Biochemist: The target is a DUF4352 domain-containing protein from Propioniferax innocua: MIRKIAAITAAAGGLLAAGLTTTPAHADTIHTDMSSPKVEMEKFDVTLLDVRPSEYNGTFIEVLVCANDVPPGEKMRVSWDPWNVSSDEAIFSPSSTEGPSGPTYPWAYVDAQQIPPDSYGERYLVDGECAEGTLLFHTDGAEPTAVFYENAFGERAIWRLDS

The starting nanobody is: QVQLQESGGGLVQAGGSLRLSCAKSGRTGSASVMGWFRQAPGKEREFVAAIGWSGVVTNYADSVKGRFTILRDKGMNTAYLQMNSLEPEDTAVYYCAALGFGGGTDLFKYFWGQGTQVTVSS

Structure prediction before any mutation:
Amino acid sequence: MIRKIAAITAAAGGLLAAGLTTTPAHADTIHTDMSSPKVEMEKFDVTLLDVRPSEYNGTFIEVLVCANDVPPGEKMRVSWDPWNVSSDEAIFSPSSTEGPSGPTYPWAYVDAQQIPPDSYGERYLVDGECAEGTLLFHTDGAEPTAVFYENAFGERAIWRLDS
Amino acid sequence: QVQLQESGGGLVQAGGSLRLSCAKSGRTGSASVMGWFRQAPGKEREFVAAIGWSGVVTNYADSVKGRFTILRDKGMNTAYLQMNSLEPEDTAVYYCAALGFGGGTDLFKYFWGQGTQVTVSS
Repeated sequence: MIRKIAAITAAAGGLLAAGLTTTPAHADTIHTDMSSPKVEMEKFDVTLLDVRPSEYNGTFIEVLVCANDVPPGEKMRVSWDPWNVSSDEAIFSPSSTEGPSGPTYPWAYVDAQQIPPDSYGERYLVDGECAEGTLLFHTDGAEPTAVFYENAFGERAIWRLDS
Repeated sequence: QVQLQESGGGLVQAGGSLRLSCAKSGRTGSASVMGWFRQAPGKEREFVAAIGWSGVVTNYADSVKGRFTILRDKGMNTAYLQMNSLEPEDTAVYYCAALGFGGGTDLFKYFWGQGTQVTVSS
């Protein structure tokens, strides 16, 4: 289920047009491109580091996700599921690969001691910690036009490609 | 196919420093993580350090934290291991590793170098 979490805020009475934006519906969605690839948000800072073709007509993206505002003693889950790629024809979810224990996700976790094939592409971050990963999309030769991110907190970003 | 070539090994006295280099060549598929492992005589290969694609995320084995630093150049094809305050226990063959997609496979896999000898004399 996709929920729109854009908050439209109107201050009660007395609010003047003194520099406050009148279109807050886009405050939760940040539109950018590869010339400004880092998107800073309340719970996560996310950076789209690269978008490139795979060897088999798919698309790789490289991403960096840093956790903000994590309470002491707690951790924030970071995984593959916020990321999507679009073309003119379709929207693609991150692909899994087949392995001996079933599907695996090609989320490269930097801790080489803990990069096992049976990882589910998840990392749990303390405040200020980052995860970096490679995601594969089976775009089947379609040209990617945008990358989308939406996390469980409703924070959203869109990178338009080919700029 | 991905090829990894280590360099910079040698003989050094305890307390000394060495810098290892690992150059990735061949088919250009991105290495998502590059890193270093080592194997001392009679021991199993053990993790030393790893660095992500951007260079922002790093991880170190406890035995080398504070003494070793892993770096990666902006070309994404070369990783370095700066080894300071070397101890005799650091004596090993050091292997470069890269984790990524490659070679006509749908899976992440490790690619390994041939190794470079580091010998720390007391």

Structural biologist: All structures and binding effects here are computational predictions, not experimental measurements.

Biochemist: Rate A31P, G52T and F101P in the nanobody: helps, hurts, or neutral?

Structural biologist: Helps, by prediction, so this becomes the parent sequence. In CDR2, T52 adds a hydroxyl and hydrogen-bonds to target E132, which glycine only grazed. In CDR3, P101 keeps phenylalanine's contacts with target F60 and T134 but loses L136. Position 31 makes no lasting contact either way. The binder shifts, losing hydrogen bonds to target R52 and Y56, and no mutation can take sole credit.

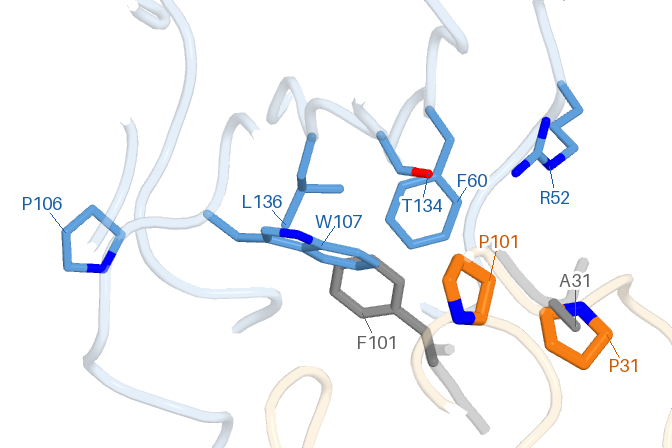
F101P and A31P near target F60, T134 and L136, with old side chains gray, new ones orange and target residues blue. The close-ups each come from a single predicted structure, whose polar contacts are dashed; the discussion ignores those that don't recur across predictions.

Biochemist: Should I prioritize N59T with F108N?

Structural biologist: No; predicted binding falls sharply. N59 only brushes the target, while F108 lies against target Y105 and W107. A small amide may suit that aromatic patch poorly, but this design has no reliable pose to check.

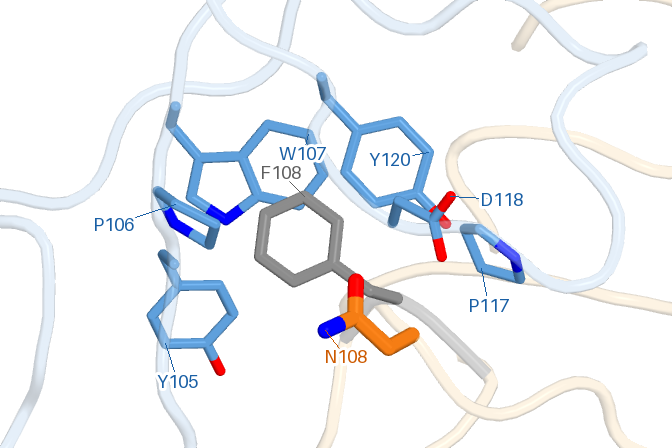
F108N with target Y105, P106 and W107.

Biochemist: Gain, loss or no change from S32N, A50Q and N59S?

Structural biologist: A predicted loss. In CDR1, N32 loses serine's hydrogen bond to target T134. In CDR2, Q50 gives up alanine's packing against target A112, and position 59 remains marginal. The longer side chains may fit less well.

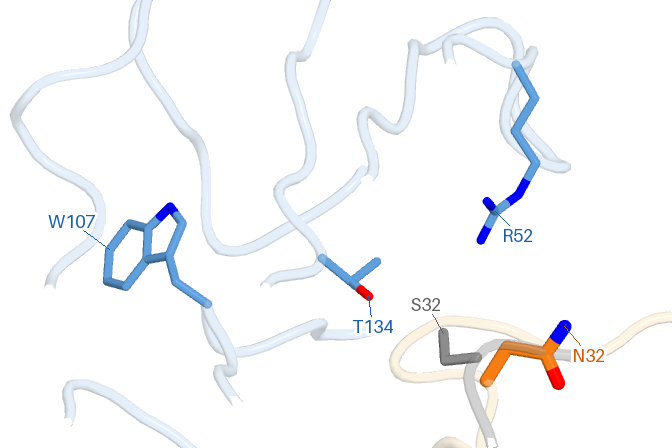
S32N with target R52, W107 and T134.

Biochemist: What verdict would you give R27L, W53F and F108G?

Structural biologist: Unfavourable; modelled binding goes down. Uncharged L27 loses arginine's salt bridge to target E55, and G108 loses the packing against target Y105 and W107. F53 retains tryptophan's contacts with target L49, D50 and E62, so the other mutations seem likelier causes.

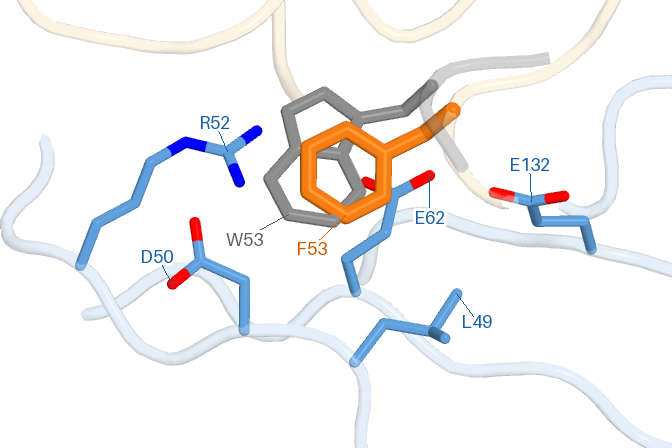
W53F with target L49, D50, E62 and E132.

Biochemist: Might the G29F, G104P, L107G design bind more poorly?

Structural biologist: No; it is expected to bind better and becomes the parent sequence. Neither original glycine held a contact, whereas P104 rests against target Y56 and F29 grazes target E55. G107 gives up leucine's contact with target W107. Proline may also steady CDR3, though the effects cannot be separated.

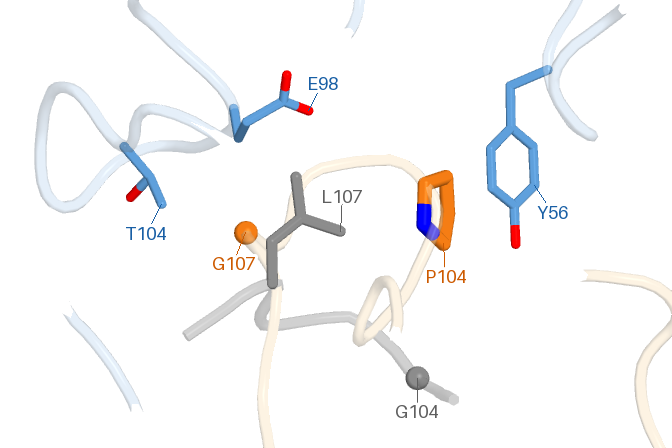
L107G and G104P near target Y56, E98 and T104, with the old binder laid onto the new pose.

Biochemist: S32D, S54T and Y110D: keep or toss?

Structural biologist: Toss; predicted binding worsens greatly. D32 loses the hydrogen bond to target T134, and D110 loses tyrosine's packing against target I115 and P116, nonpolar partners that probably suit a carboxylate poorly. T54 keeps serine's bonds to target E132, but binder W53 loses its backbone bond there.

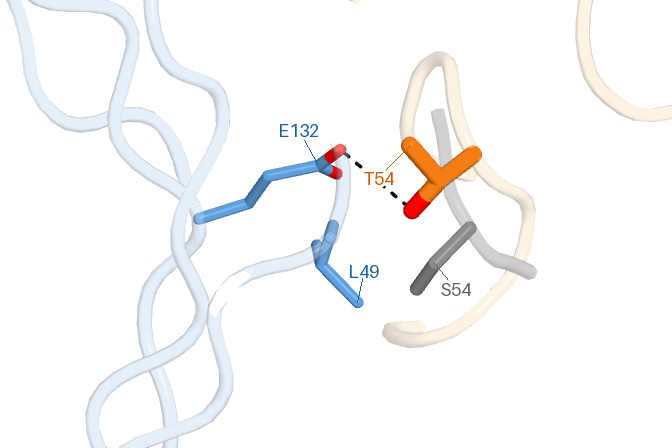
S54T with target L49 and E132.

Biochemist: Do V57T, F108Y and K109E help, hurt, or neither?

Structural biologist: They are predicted to hurt. T57 trades packing against target V110 for hydrogen bonds to target E132. The ring at 108 moves from target F60, P106 and T134 to W107 and P117, while position 109 stays unengaged. The shift costs binder R27 its salt bridge and W53 its backbone bond, which may outweigh the new bonds.

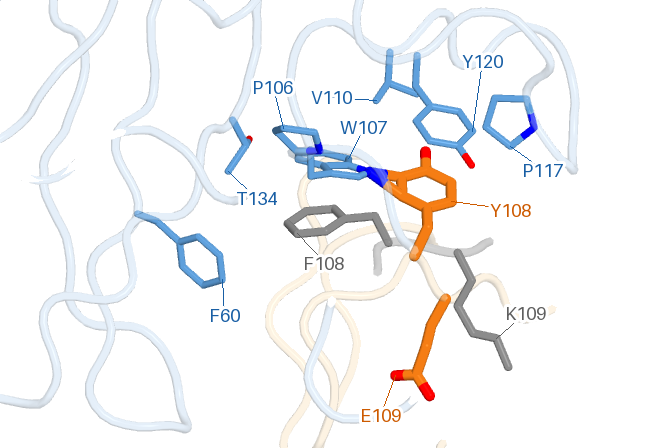
F108Y and K109E with target F60, W107, P117 and T134.

Biochemist: Should T52H, T105I and Y110Q be a priority to make?

Structural biologist: No; computed binding drops steeply. In the parent sequence, T52 bonds to target E132, Y110 lies against target I115 and P116, and T105 is peripheral. Losing the compact hydroxyl or the tyrosine ring could matter, but the new pose is too uncertain to tell.

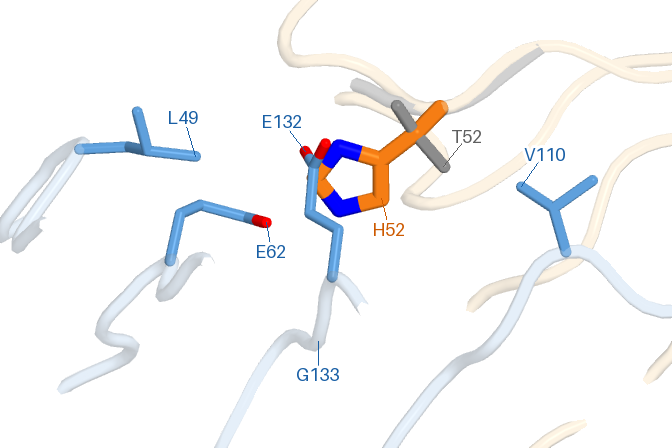
T52H near target V110 and E132, with the variant laid onto the earlier design's pose.

Biochemist: Gain, loss or no change from S54T with D106S?

Structural biologist: A large predicted loss. S106 gains a backbone bond to target H138 where aspartate had no stable contact. However, T54 and neighbouring W53 both lose backbone bonds to target E132. Both designs containing S54T lose that W53 bond, suggesting the extra methyl disturbs CDR2, though neither isolates it.

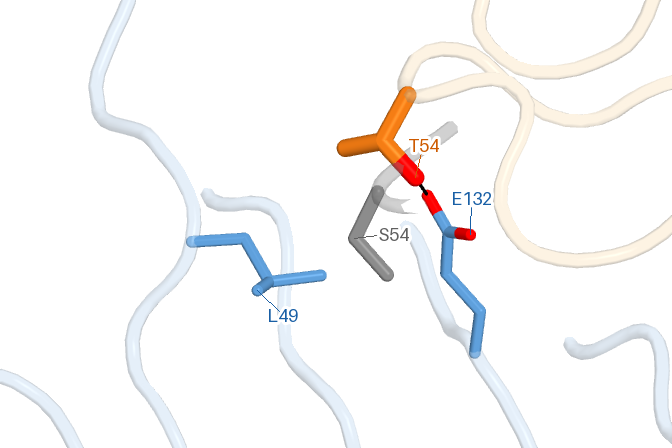
S54T beside target L49 and E132.

Biochemist: What is your verdict on A50G with F108P?

Structural biologist: Favourable; predicted binding goes up, making this the parent sequence. P108 exchanges phenylalanine's contacts with target F60, P106 and T134 for W107 and Y120, and position 50 remains marginal. As the binder shifts, its P101 also meets target W107, and its L99 meets target V110. Proline rings often sit well against aromatic faces, which may contribute.

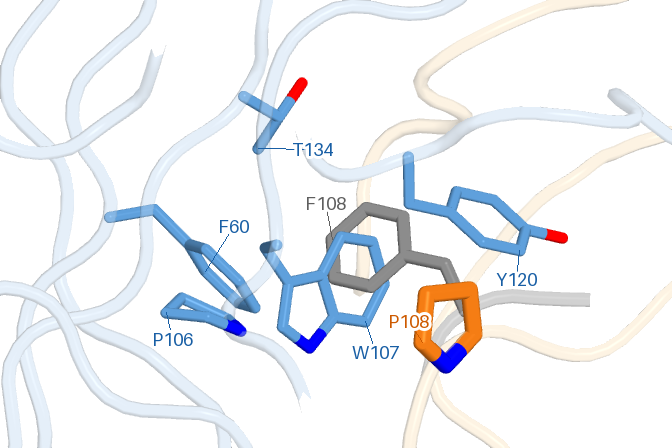
F108P with target F60, W107 and Y120.

Biochemist: Might P101Y, P104G and P108F weaken binding?

Structural biologist: Yes, much poorer binding is expected. Y101 and F108 leave target W107, which both prolines touched, and turn toward target F60. G104 loses proline's packing against target Y56 and its backbone bonds to target E98 and G99. The prolines may together hold CDR3 in a complementary shape.

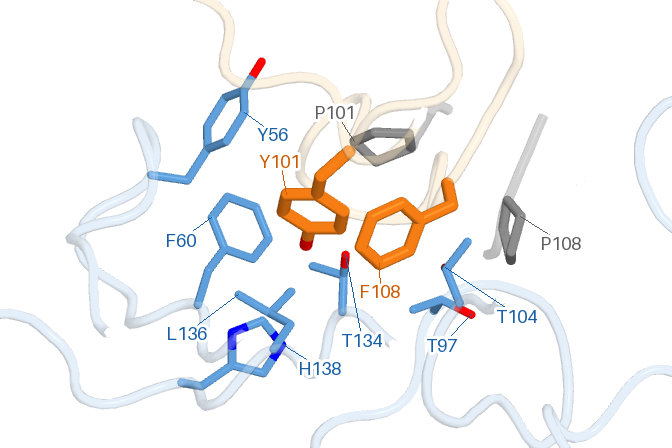
P108F and P101Y with target Y56, F60 and L136.

Biochemist: R27L, S32N and G100V: keep or toss?

Structural biologist: Toss; modelled binding is far worse. L27 loses the salt bridge to target E55, and binder T28 loses its backbone bond there. V100 loses glycine's light touch on target W107. N32 retains the bond to target T134 this time, so the loosened hold on E55 is a plausible cause.

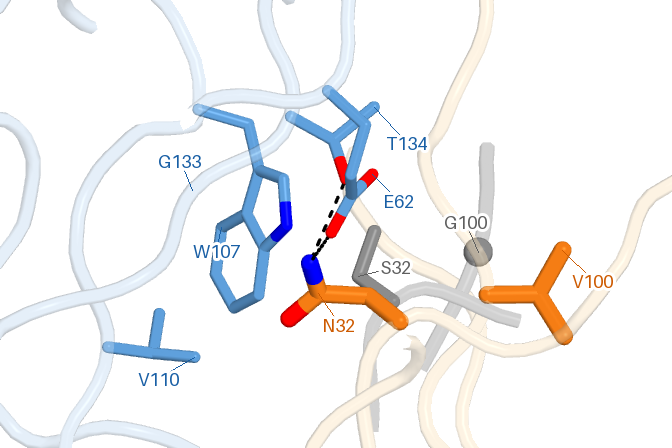
S32N and G100V with target W107, V110 and T134.

Biochemist: How would you rate F29G, S32H and W53R?

Structural biologist: They hurt predicted binding badly. R53 forms a salt bridge with target E62, but brings positive charge beside target R52 and loses tryptophan's contacts with target D50 and E132. H32 still bonds to target T134. G29 swaps packing against target E55 for a backbone bond, while binder R27 and T28 let go of it. The new salt bridge apparently cannot compensate.

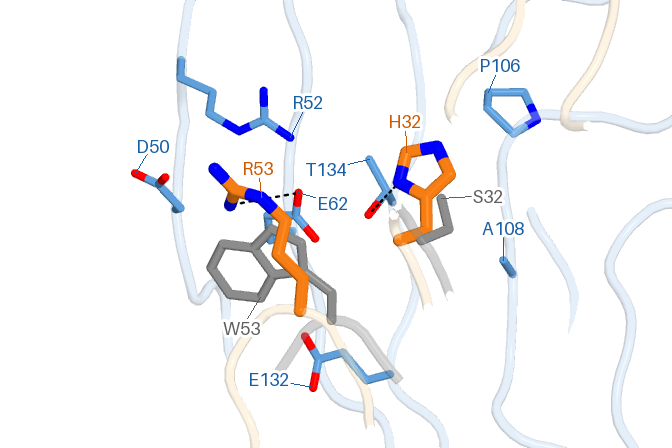
W53R and S32H with target R52, E62 and T134.

Biochemist: Should I prioritize G35V, T52E and P101K?

Structural biologist: No; expected binding falls sharply, and no dependable pose emerges. G35 had no lasting contact. Glutamate at 52 could repel threonine's partner, target E132, and lysine at 101 replaces the proline resting against target W107, but these explanations remain inferences.

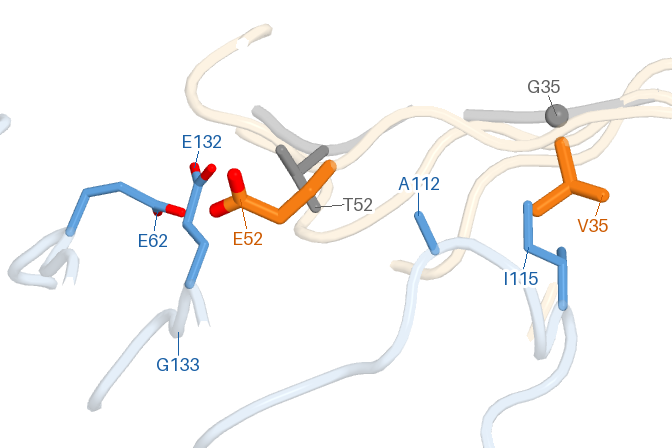
T52E and G35V near target E62, I115 and E132, with the variant laid onto the earlier design's pose.

Biochemist: Gain, loss or no change from F29H, W53D and G100Y?

Structural biologist: A large computed loss. D53 pairs with target R52 but sits near the like charges of target E62 and E132, without tryptophan's packing. This mixed-charge patch seems to suit neither charge. H29 leaves target E55, Y100 only grazes target W107, as glycine did, and binder S32 loses its bond to target T134.

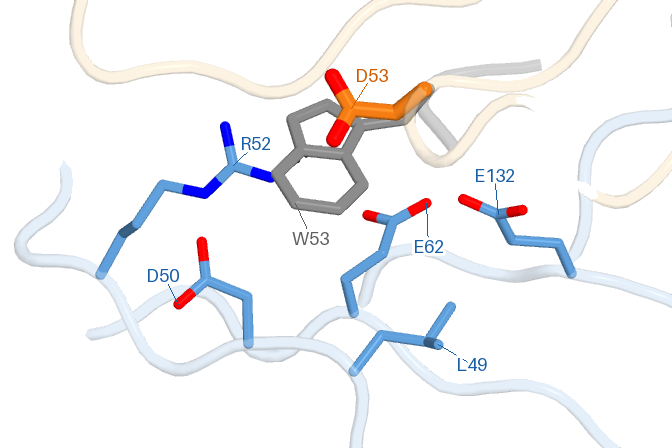
W53D with target R52, E62 and E132.

Biochemist: Which design is best overall?

Structural biologist: The one carrying G29F, A31P, A50G, G52T, F101P, G104P, L107G and F108P. It is predicted to bind far better than the start, with a confidently modelled interface: QVQLQESGGGLVQAGGSLRLSCAKSGRTFSPSVMGWFRQAPGKEREFVAGITWSGVVTNYADSVKGRFTILRDKGMNTAYLQMNSLEPEDTAVYYCAALGPGGPTDGPKYFWGQGTQVTVSS

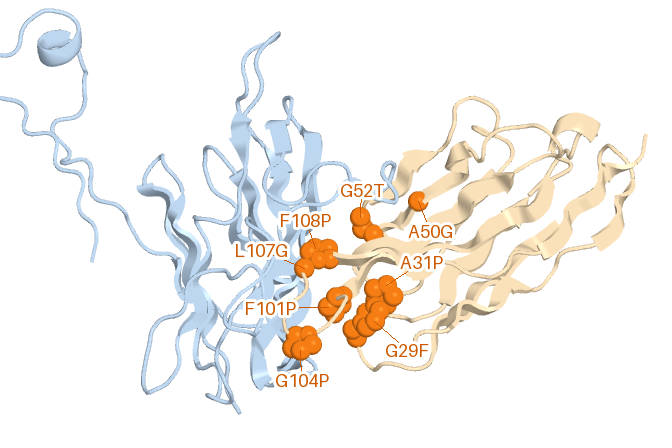
The final complex, with the target pale blue, the binder pale orange and side chains that differ from the start as orange spheres.

Biochemist: What does this target want from a binder?

Structural biologist: In CDR2, the predictions favor small hydroxyl side chains, T52 and S54, bonding to target E132, with uncharged, aromatic W53 across target D50, R52 and E62. In CDR1, they favor positive R27, supported by T28 and F29, at target E55, and small S32 bonding to target T134. In CDR3, they favor prolines against aromatics: P101 and P108 at target W107, and P104 at target Y56. Binder Y110 adds a ring against target P116 and P117, while framework F37 and F47 cover target I115 and A112.

They disfavor charge at binder position 53, larger residues at 32, 52 or 54, removing R27 or Y110, and replacing the CDR3 prolines together. Because the mutations come in groups, each single-position preference is an inference.